# Mutating an antibody Fv against acyl carrier protein

Target, acyl carrier protein: MNTLTLAELIAQLQQAFAGFLGMDPAEVNPNASIKELGMDSLTAVELAIDIEDRLGVSLFLTDFTGRETIAGLAASFLEERVA

Starting antibody Fv: VH: EVQLVQSGAEVKKPGASVKVSCKASGYIFTYFEMYWVRQAPGQGLEWIGEINPYNSNTNFNEKFKSRATLTVDTSTSTAYLELSSLRSEDTAVYYCARGGWFRYWGQGTLVTVSS VL: DIQMTQSPSSLSASVGDRVTITCKASQNVGSLLAWFQQKPGKAPKGLIRSASKLQSGVPSRFSGSGSGTDFTLTISSLQPEDFATYYCQQHWGDPLTFGQGTKVEIK

Structure prediction before any mutation:
Amino acid sequence: MNTLTLAELIAQLQQAFAGFLGMDPAEVNPNASIKELGMDSLTAVELAIDIEDRLGVSLFLTDFTGRETIAGLAASFLEERVA
Amino acid sequence: EVQLVQSGAEVKKPGASVKVSCKASGYIFTYFEMYWVRQAPGQGLEWIGEINPYNSNTNFNEKFKSRATLTVDTSTSTAYLELSSLRSEDTAVYYCARGGWFRYWGQGTLVTVSS
Amino acid sequence: DIQMTQSPSSLSASVGDRVTITCKASQNVGSLLAWFQQKPGKAPKGLIRSASKLQSGVPSRFSGSGSGTDFTLTISSLQPEDFATYYCQQHWGDPLTFGQGTKVEIK
């Protein structure tokens, strides 16, 4: 977990979002906003908590607004680790 | 490091248009929305709209929707705001800011509209 | 539109004072509330996201609390560099809206 690449993080987020969206992970567009994917803000918060528990990082994922993309979340995650 | 560098100050007459650029560096440009906000002299902050650089989808404050155009050039990692039919009330500092809770802001571009 | 109302509009304080600024939303915004600091001639700087999460590099004397419609920014011991204007902002609904600002001045 501590050495995941950006691509691996995106893939893991796609799988997590797919589970909550009821979609095939391959069909989860990582560059669409959470709103464009059809996820409401309550579900997004629940998903963020689940992701934080799995990845052990709380700073990036607790505050979904629905405007984020999976790619942006993954990139933000790495930005905080580098800092 | 993440940087947002905006184009220089502009002086315009009423009825003209202005195009402000915001060049991004230090992150993958298509991964984050770009927000545009303005601040009239001595006033607070006003959201104009946003654009997703990946697909160019936009969302506007209805106040500006008829006069504002947001575009991106992904080859140069640059976002643009164009505001048409300028009025003196449009005199303001215009900011770009990156998605992720407006974490990174450009330095601002003063647009002065005077007759 | 969701209106954000800050109180007070301005205040005077001395170095070392505890400063409290409030922000009221016209409807429930959950915890989707940010706080910004702006000094004259500068872009705003993010202080707090999600009502209470301190942004990286922000001194621990800043804190945020609240949810729903009532939010508070607290500076536990005001420092000379904290004289600025502070804005709240909601991320719940479009258009994104800011409070009118609270100017913190030296007494």
């Amino acid at each position: 977990m501590n050495t995941l690449t950006l691509a691996e993080l995106i893939a893991q987020l796609q799988q997590a979002f797919a589970g909550f969206l009821g979609m095939d992970p391959a069909e989860v567009n990582p560059n669409a906003s959470i709103k464009e994917l059809g996820m409401d803000s309550l579900t997004a918060v629940e998903l963020a908590i689940d992701i934080e528990d799995r990845l052990g990082v709380s700073l990036f994922l607790t505050d979904f607004t629905g405007r984020e993309t999976i790619a942006g979340l993954a990139a933000s995650f790495l930005e905080e680790r580098v800092a | 490091e993440v940087q947002l560098v905006q184009s220089g100050a502009e002086v315009k007459k009423p009825g003209a248009s202005v195009k402000v650029s915001c060049k991004a560096s230090g992150y993958i440009f298509t991964y984050f929305e770009m927000y545009w906000v303005r601040q009239a002299p001595g006033q607070g902050l006003e959201w104009i709209g946003e654009i997703n650089p990946y697909n160019s989808n936009t969302n506007f404050n209805e106040k500006f929707k008829s006069r504002a155009t947001l575009t991106v050039d992904t080859s140069t990692s640059t976002a643009y705001l164009e505001l048409s039919s300028l009025r003196s009330e449009d005199t303001a500092v215009y900011y770009c800011a990156r998605g992720g809770w407006f974490r990174y802001w450009g330095q601002g571009t003063l647009v002065t509209v005077s007759s | 539109d969701i209106q954000m109302t800050q109180s007070p509009s301005s205040l005077s304080a001395s170095v070392g004072d505890r400063v409290t600024i409030t922000c009221k939303a016209s409807q429930n915004v959950g915890s989707l509330l940010a706080w910004f600091q702006q000094k004259p001639g500068k872009a705003p700087k993010g202080l707090i996201r999600s009502a209470s999460k301190l942004q990286s590099g922000v001194p621990s004397r800043f804190s945020g609390s609240g949810s729903g419609t009532d939010f508070t920014l607290t500076i536990s011991s005001l420092q000379p560099e904290d004289f600025a204007t502070y804005y709240c902002q909601q991320h719940w609904g479009d258009p994104l809206t800011f409070g009118q600002g609270t100017k913190v001045e030296i007494k």

Numbering is sequential along each chain. Antibody residues are marked VH or VL, and unmarked residues belong to the target.

The site spans two loop stretches, around N31 and R67, and neighboring helical surfaces. It combines acidic residues (E36, D63, E79, E80), basic ones (K35, R67) and a patch of small side chains (A71, G72, A75).

Every structure and binding effect described here is predicted by computation, not measured. Each variant is made from and compared with the current lead, initially the starting Fv.

## VH Y104S

VH Y104, in CDR-H3, only grazes E79. With serine there, predicted binding is about the same, so the lead stands. Serine makes no lasting contact, suggesting that the ring contributes little.

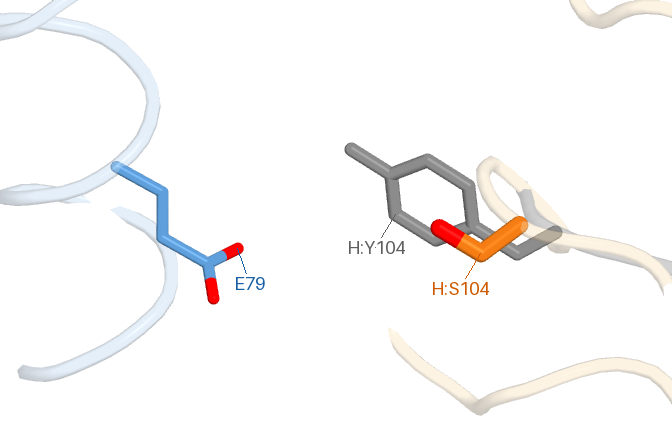
VH Y104S near E79, with the old side chain gray, the new one orange and target residues blue. In every panel, a dashed line is a polar contact in that particular model; some don't hold up in repeat predictions, and the text doesn't count them.

## VH Y31N

In CDR-H1, VH Y31 rests against L6 and A71 and hydrogen-bonds through its backbone to T69. The asparagine variant is a comparable predicted binder and is not kept. It retains the T69 bond and A71 contact, while a new backbone bond to G72 may offset the loss of L6.

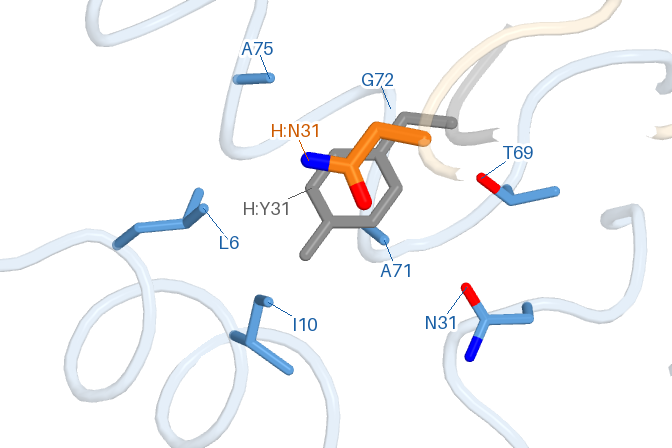
VH Y31N with L6, T69, A71 and G72.

## VH E50D

VH E50, in CDR-H2, forms a salt bridge with R67. Shortening it to aspartate gives a better predicted binder, which becomes the current lead. VH D50 keeps the bridge and also nestles against R67, although VL L96 loosens its contact there. The shorter acid probably suits the available space.

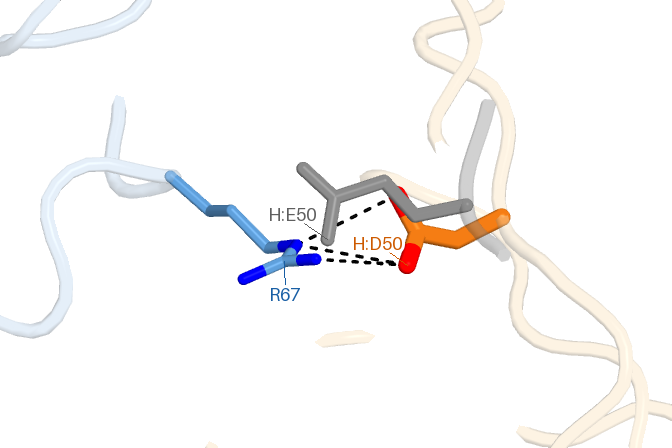
VH E50D beside R67.

## VH F32Y

VH F32, in CDR-H1, covers G72 and A75. Tyrosine is expected to bind about equally well, and the lead is unchanged. It keeps both contacts and adds hydrogen bonds to S76, perhaps merely replacing bonds to water.

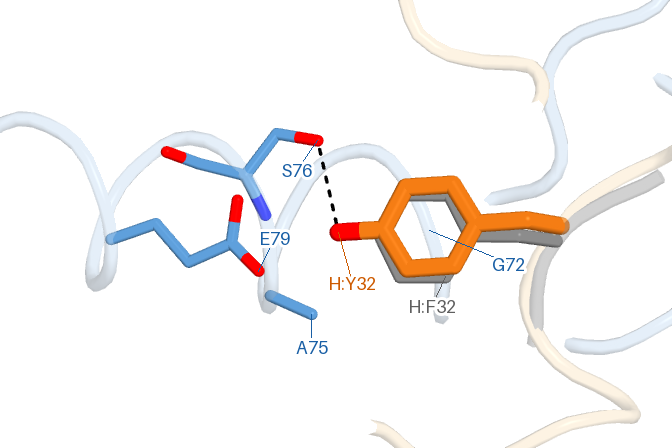
VH F32Y with G72, A75, S76 and E79.

## VL L96F

VL L96, in CDR-L3, now just brushes R67. The phenylalanine variant is expected to be a stronger binder and takes the lead. Its ring lies against R67, plausibly because an aromatic face complements arginine's flat, positive end.

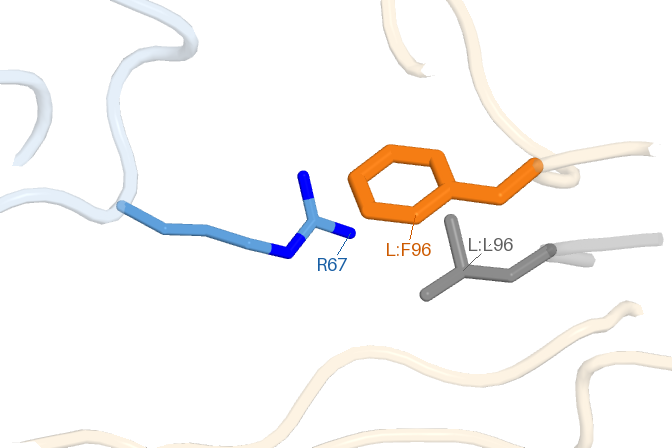
VL L96F beside R67.

## VH D50S

Serine replaces VH D50, which touches and salt-bridges R67. The result is a far poorer predicted binder and is dropped. No reliable bound arrangement emerges. Since both glutamate and aspartate support a complex, the negative charge is probably what matters.

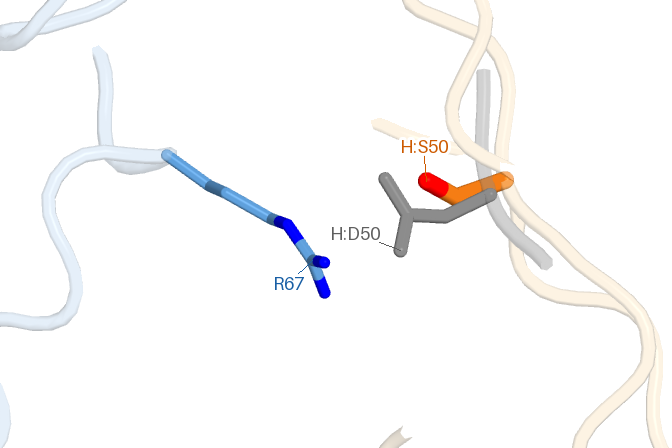
VH D50S beside R67.

## VH E33Y + VH R103K

VH E33, in CDR-H1, lies against R67, and VH R103, in CDR-H3, currently salt-bridges E79. Together the mutations make a better predicted binder, the new lead.

VH Y33 contacts R67 and S33 and hydrogen-bonds to S33 and E36, while VH K103 pairs with E80. Nearby, VH N52 gains a bond to E36 and VH N59 one to K35. This richer network may explain the gain, but this variant cannot separate the two mutations.

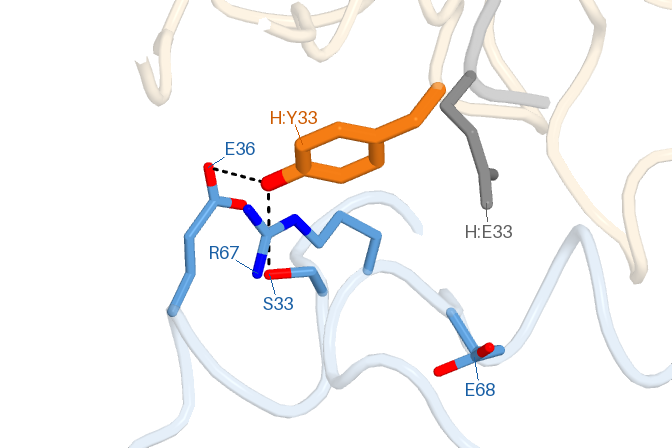
VH E33Y with S33, E36, R67 and E68.

## VH N55G + VH N59F + VL S31A + VL F96I

In CDR-H2, VH N55 hydrogen-bonds to E36, and VH N59 bonds to K35 and touches R67. VL S31, in CDR-L1, skims T62, while VL F96 contacts T65 and R67. The combination is expected to be a weaker binder and is set aside.

Of the new residues, only VH F59 holds a steady contact, with R67. VH Y33 and VH N52 also lose hydrogen bonds. The thinner polar network and missing VL ring are both plausible causes.

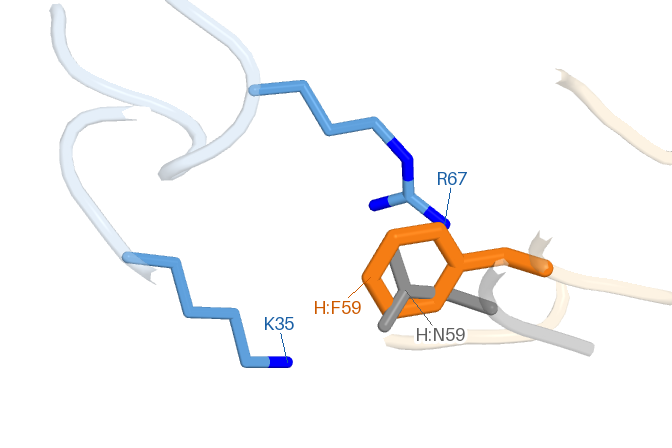
VH N59F with K35 and R67.

## VH Y33P

Proline replaces VH Y33, which links S33, E36 and R67. This variant is a poorer predicted binder, so tyrosine stays. Proline reaches only R67, and VH N52 loses its E36 bond. The missing reach and hydroxyl probably account for the decline.

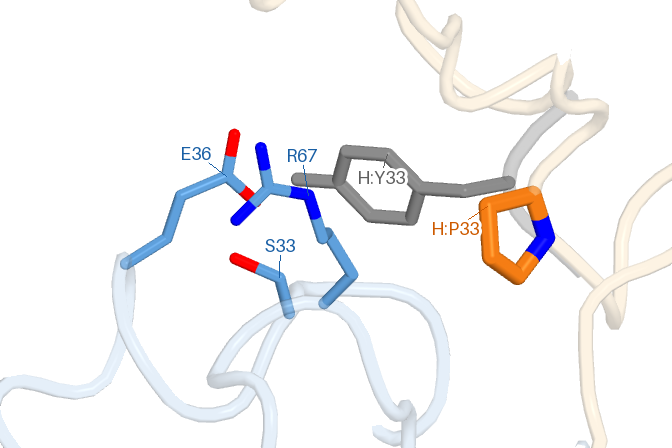
VH Y33P with S33, E36 and R67.

## VH Y54V

VH Y54, in CDR-H2, leans on N31. Valine yields a poorer predicted binder and is not adopted. It still touches N31, so the contacts alone offer no explanation, though a smaller side chain may cover less surface.

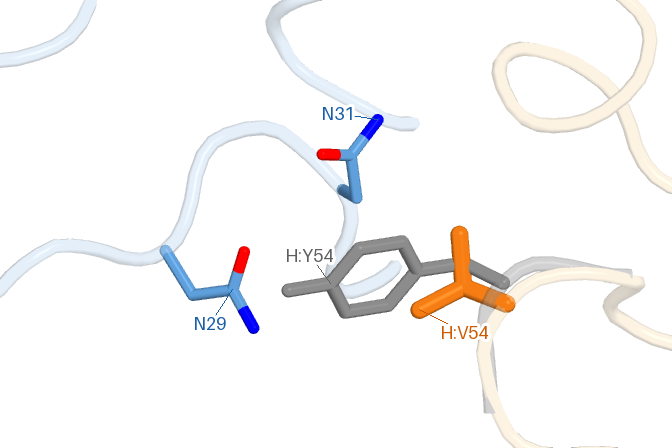
VH Y54V with N29 and N31.

## VH Y31K + VH F32L + VH N52F + VL L32F

VH Y31 engages T69 and A71, VH F32 covers G72 and A75, and VH N52 hydrogen-bonds to E36 and the N31 backbone. VL L32, in CDR-L1, touches D63. Changing all four is expected to give a much weaker binder, and the lead stands.

The complex cannot be modelled with confidence. Phenylalanine cannot reproduce the hydrogen bonds of VH N52, but any of these mutations could contribute.

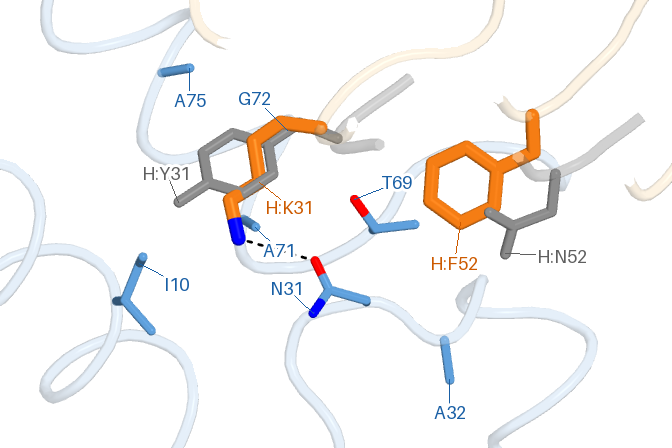
VH Y31K + VH N52F with N31, A32, T69, A71, G72 and A75.

## VH Y31M

Here methionine alone replaces VH Y31, with its T69 backbone bond and A71 contact. A poorer predicted binder results, and tyrosine is retained.

Methionine preserves both interactions and reaches L6, so local contacts do not explain the decline. Farther away, VL R49 loses its salt bridge to D63 and VL S50 its hydrogen bond to T62, which may reflect a shift in how the Fv sits.

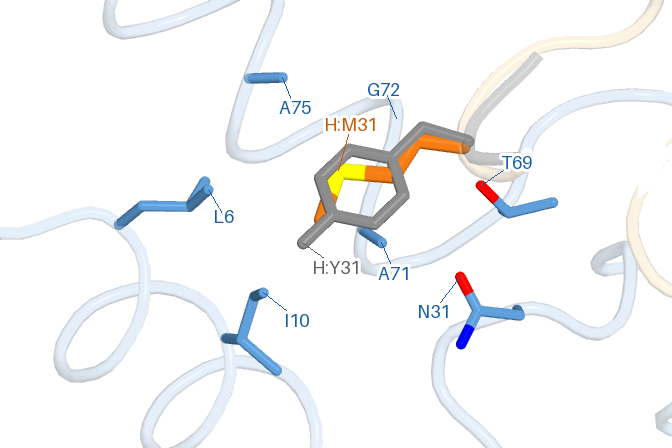
VH Y31M with L6, T69, A71 and G72.

## VH N55Y

VH N55 hydrogen-bonds to E36. With tyrosine in its place, the Fv is expected to be a stronger binder and becomes the lead.

The ring lies against A32 and E36, and the residue hydrogen-bonds to N29. VH T30 gains a bond to N31 and VH Y33 reaches T69. Broader coverage of this region apparently outweighs a few contacts lost elsewhere.

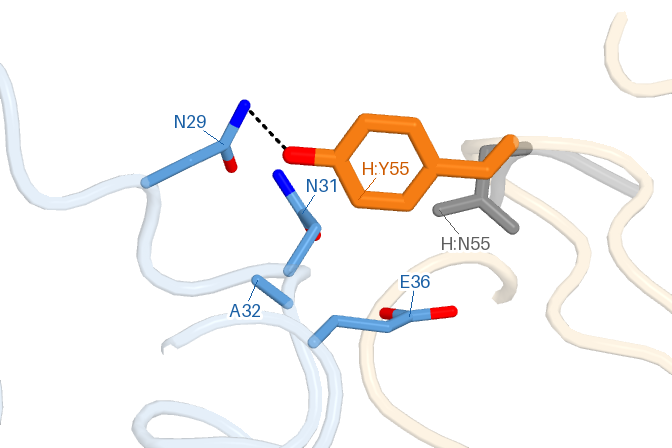
VH N55Y with N29, N31, A32 and E36.

## VH Y33E

VH Y33 now touches S33, R67 and T69 and hydrogen-bonds to E36. Restoring the original glutamate makes a far poorer predicted binder, so the reversion is discarded.

Glutamate keeps only the R67 contact and puts its negative charge near E68, while neighboring contacts with N31 and E36 disappear. Lost contacts and repulsion probably both matter. This single mutation supports tyrosine's role in the earlier paired gain.

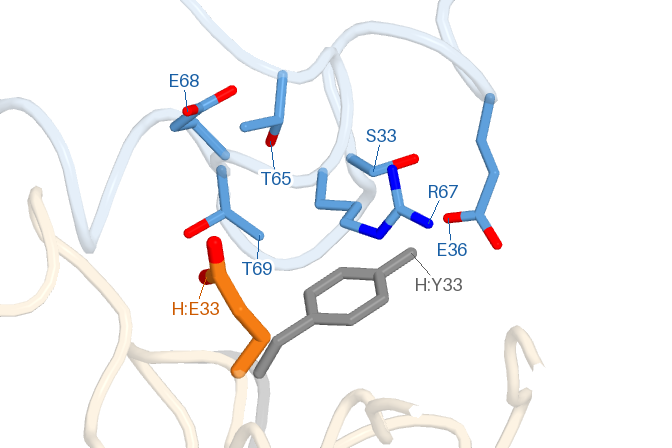
VH Y33E with S33, E36, R67, E68 and T69.

## VH F32W + VL S31W + VL H91L + VL G93S

VH F32 covers G72 and A75, and VL H91, in CDR-L3, contacts T65. Neither VL S31 nor VL G93 steadily touches the target. This variant is a better predicted binder, and all four mutations enter the lead.

VH W32 covers the same patch, while VL W31 adds contact with T62, as does VL S50. VL L91 only grazes T65, and VL S93 remains uninvolved. Added aromatic surface is a plausible reason, but no single mutation can be credited.

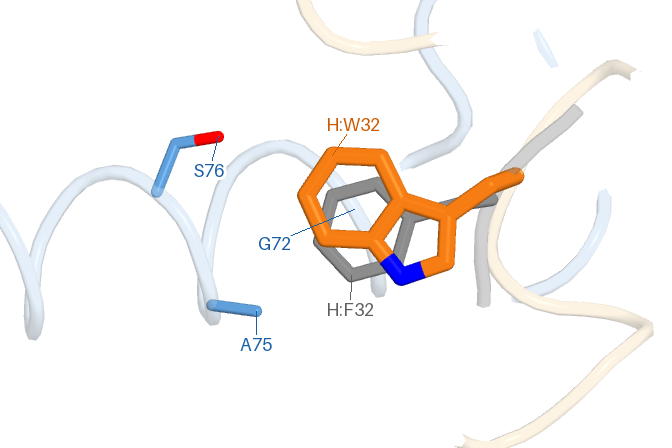
VH F32W with G72, A75 and S76.

## VH Y55H

Histidine replaces VH Y55, which bonds to N29 and lies against A32 and E36. The variant is expected to be a weaker binder, so tyrosine remains.

Like the original asparagine, histidine makes just a hydrogen bond to E36. VH T30 and VH Y54 also lose their bonds to N31 and N29, respectively. The smaller ring seems unable to span the loop.

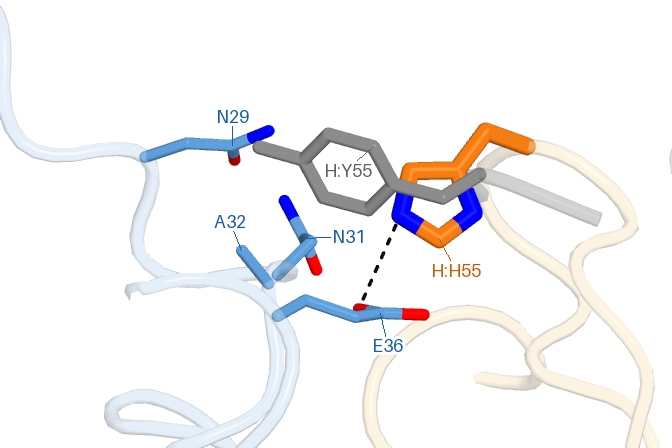
VH Y55H with N29, N31, A32 and E36.

## VH Y33N

VH Y33 bonds to S33 and E36 and contacts R67 and T69. Asparagine produces a far poorer predicted binder and is not carried forward.

It scarcely reaches R67, and VH N52 lets go of E36. New contacts elsewhere fail to compensate. Because asparagine is neutral, repulsion cannot be the whole explanation at this position: all the alternatives lack tyrosine's long aromatic reach.

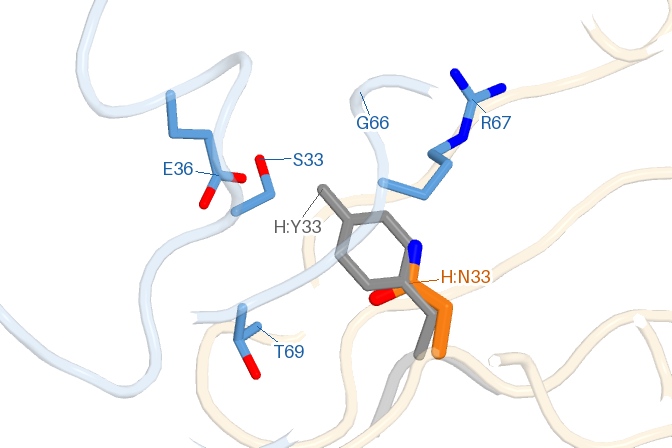
VH Y33N with S33, E36, R67 and T69.

## The final design

The best design overall carries VH F32W + E33Y + E50D + N55Y + R103K and VL S31W + H91L + G93S + L96F. It is a far better predicted binder than the starting Fv, with a confidently modelled interface.

Final sequence: VH: EVQLVQSGAEVKKPGASVKVSCKASGYIFTYWYMYWVRQAPGQGLEWIGDINPYYSNTNFNEKFKSRATLTVDTSTSTAYLELSSLRSEDTAVYYCARGGWFKYWGQGTLVTVSS VL: DIQMTQSPSSLSASVGDRVTITCKASQNVGWLLAWFQQKPGKAPKGLIRSASKLQSGVPSRFSGSGSGTDFTLTISSLQPEDFATYYCQQLWSDPFTFGQGTKVEIK

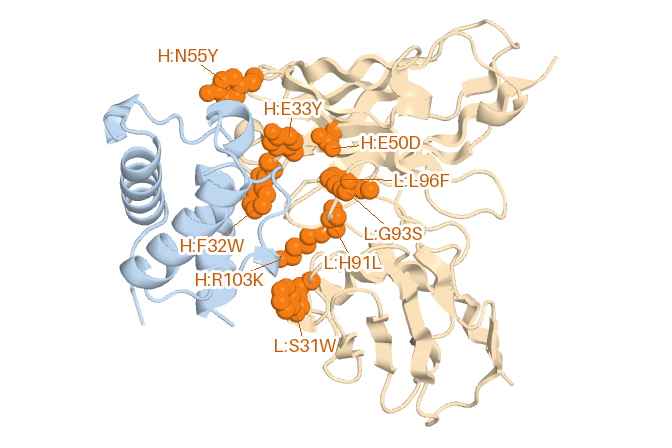
The final complex, with the target pale blue, the Fv pale orange and side chains that differ from the start as orange spheres.

## What this target wants from a binder

Around R67, the predictions favor a short acid at VH 50 and an aromatic ring at VL 96, with VL D94 supplying another salt bridge. Along the stretch from N29 to E36, they favor tyrosines at VH 33, 54 and 55, which combine broad contact with hydrogen bonding. Asparagines at VH 52, 57 and 59 complete that network, though none is tested alone.

The modelled interface also places an aromatic VH 32 over G72 and A75, the VH 31 backbone against T69, and VH W101 against D63 and T65. Basic residues VH K103, VL R49 and VL K53 meet the acidic patch of D63, E79 and E80.

The predictions argue against removing the charge at VH 50, shrinking the tyrosines at VH 33, 54 and 55, placing an acid at VH 33 near E68, or using methionine at VH 31. Extra hydrogen bonds alone, as with VH F32Y, need not improve predicted binding.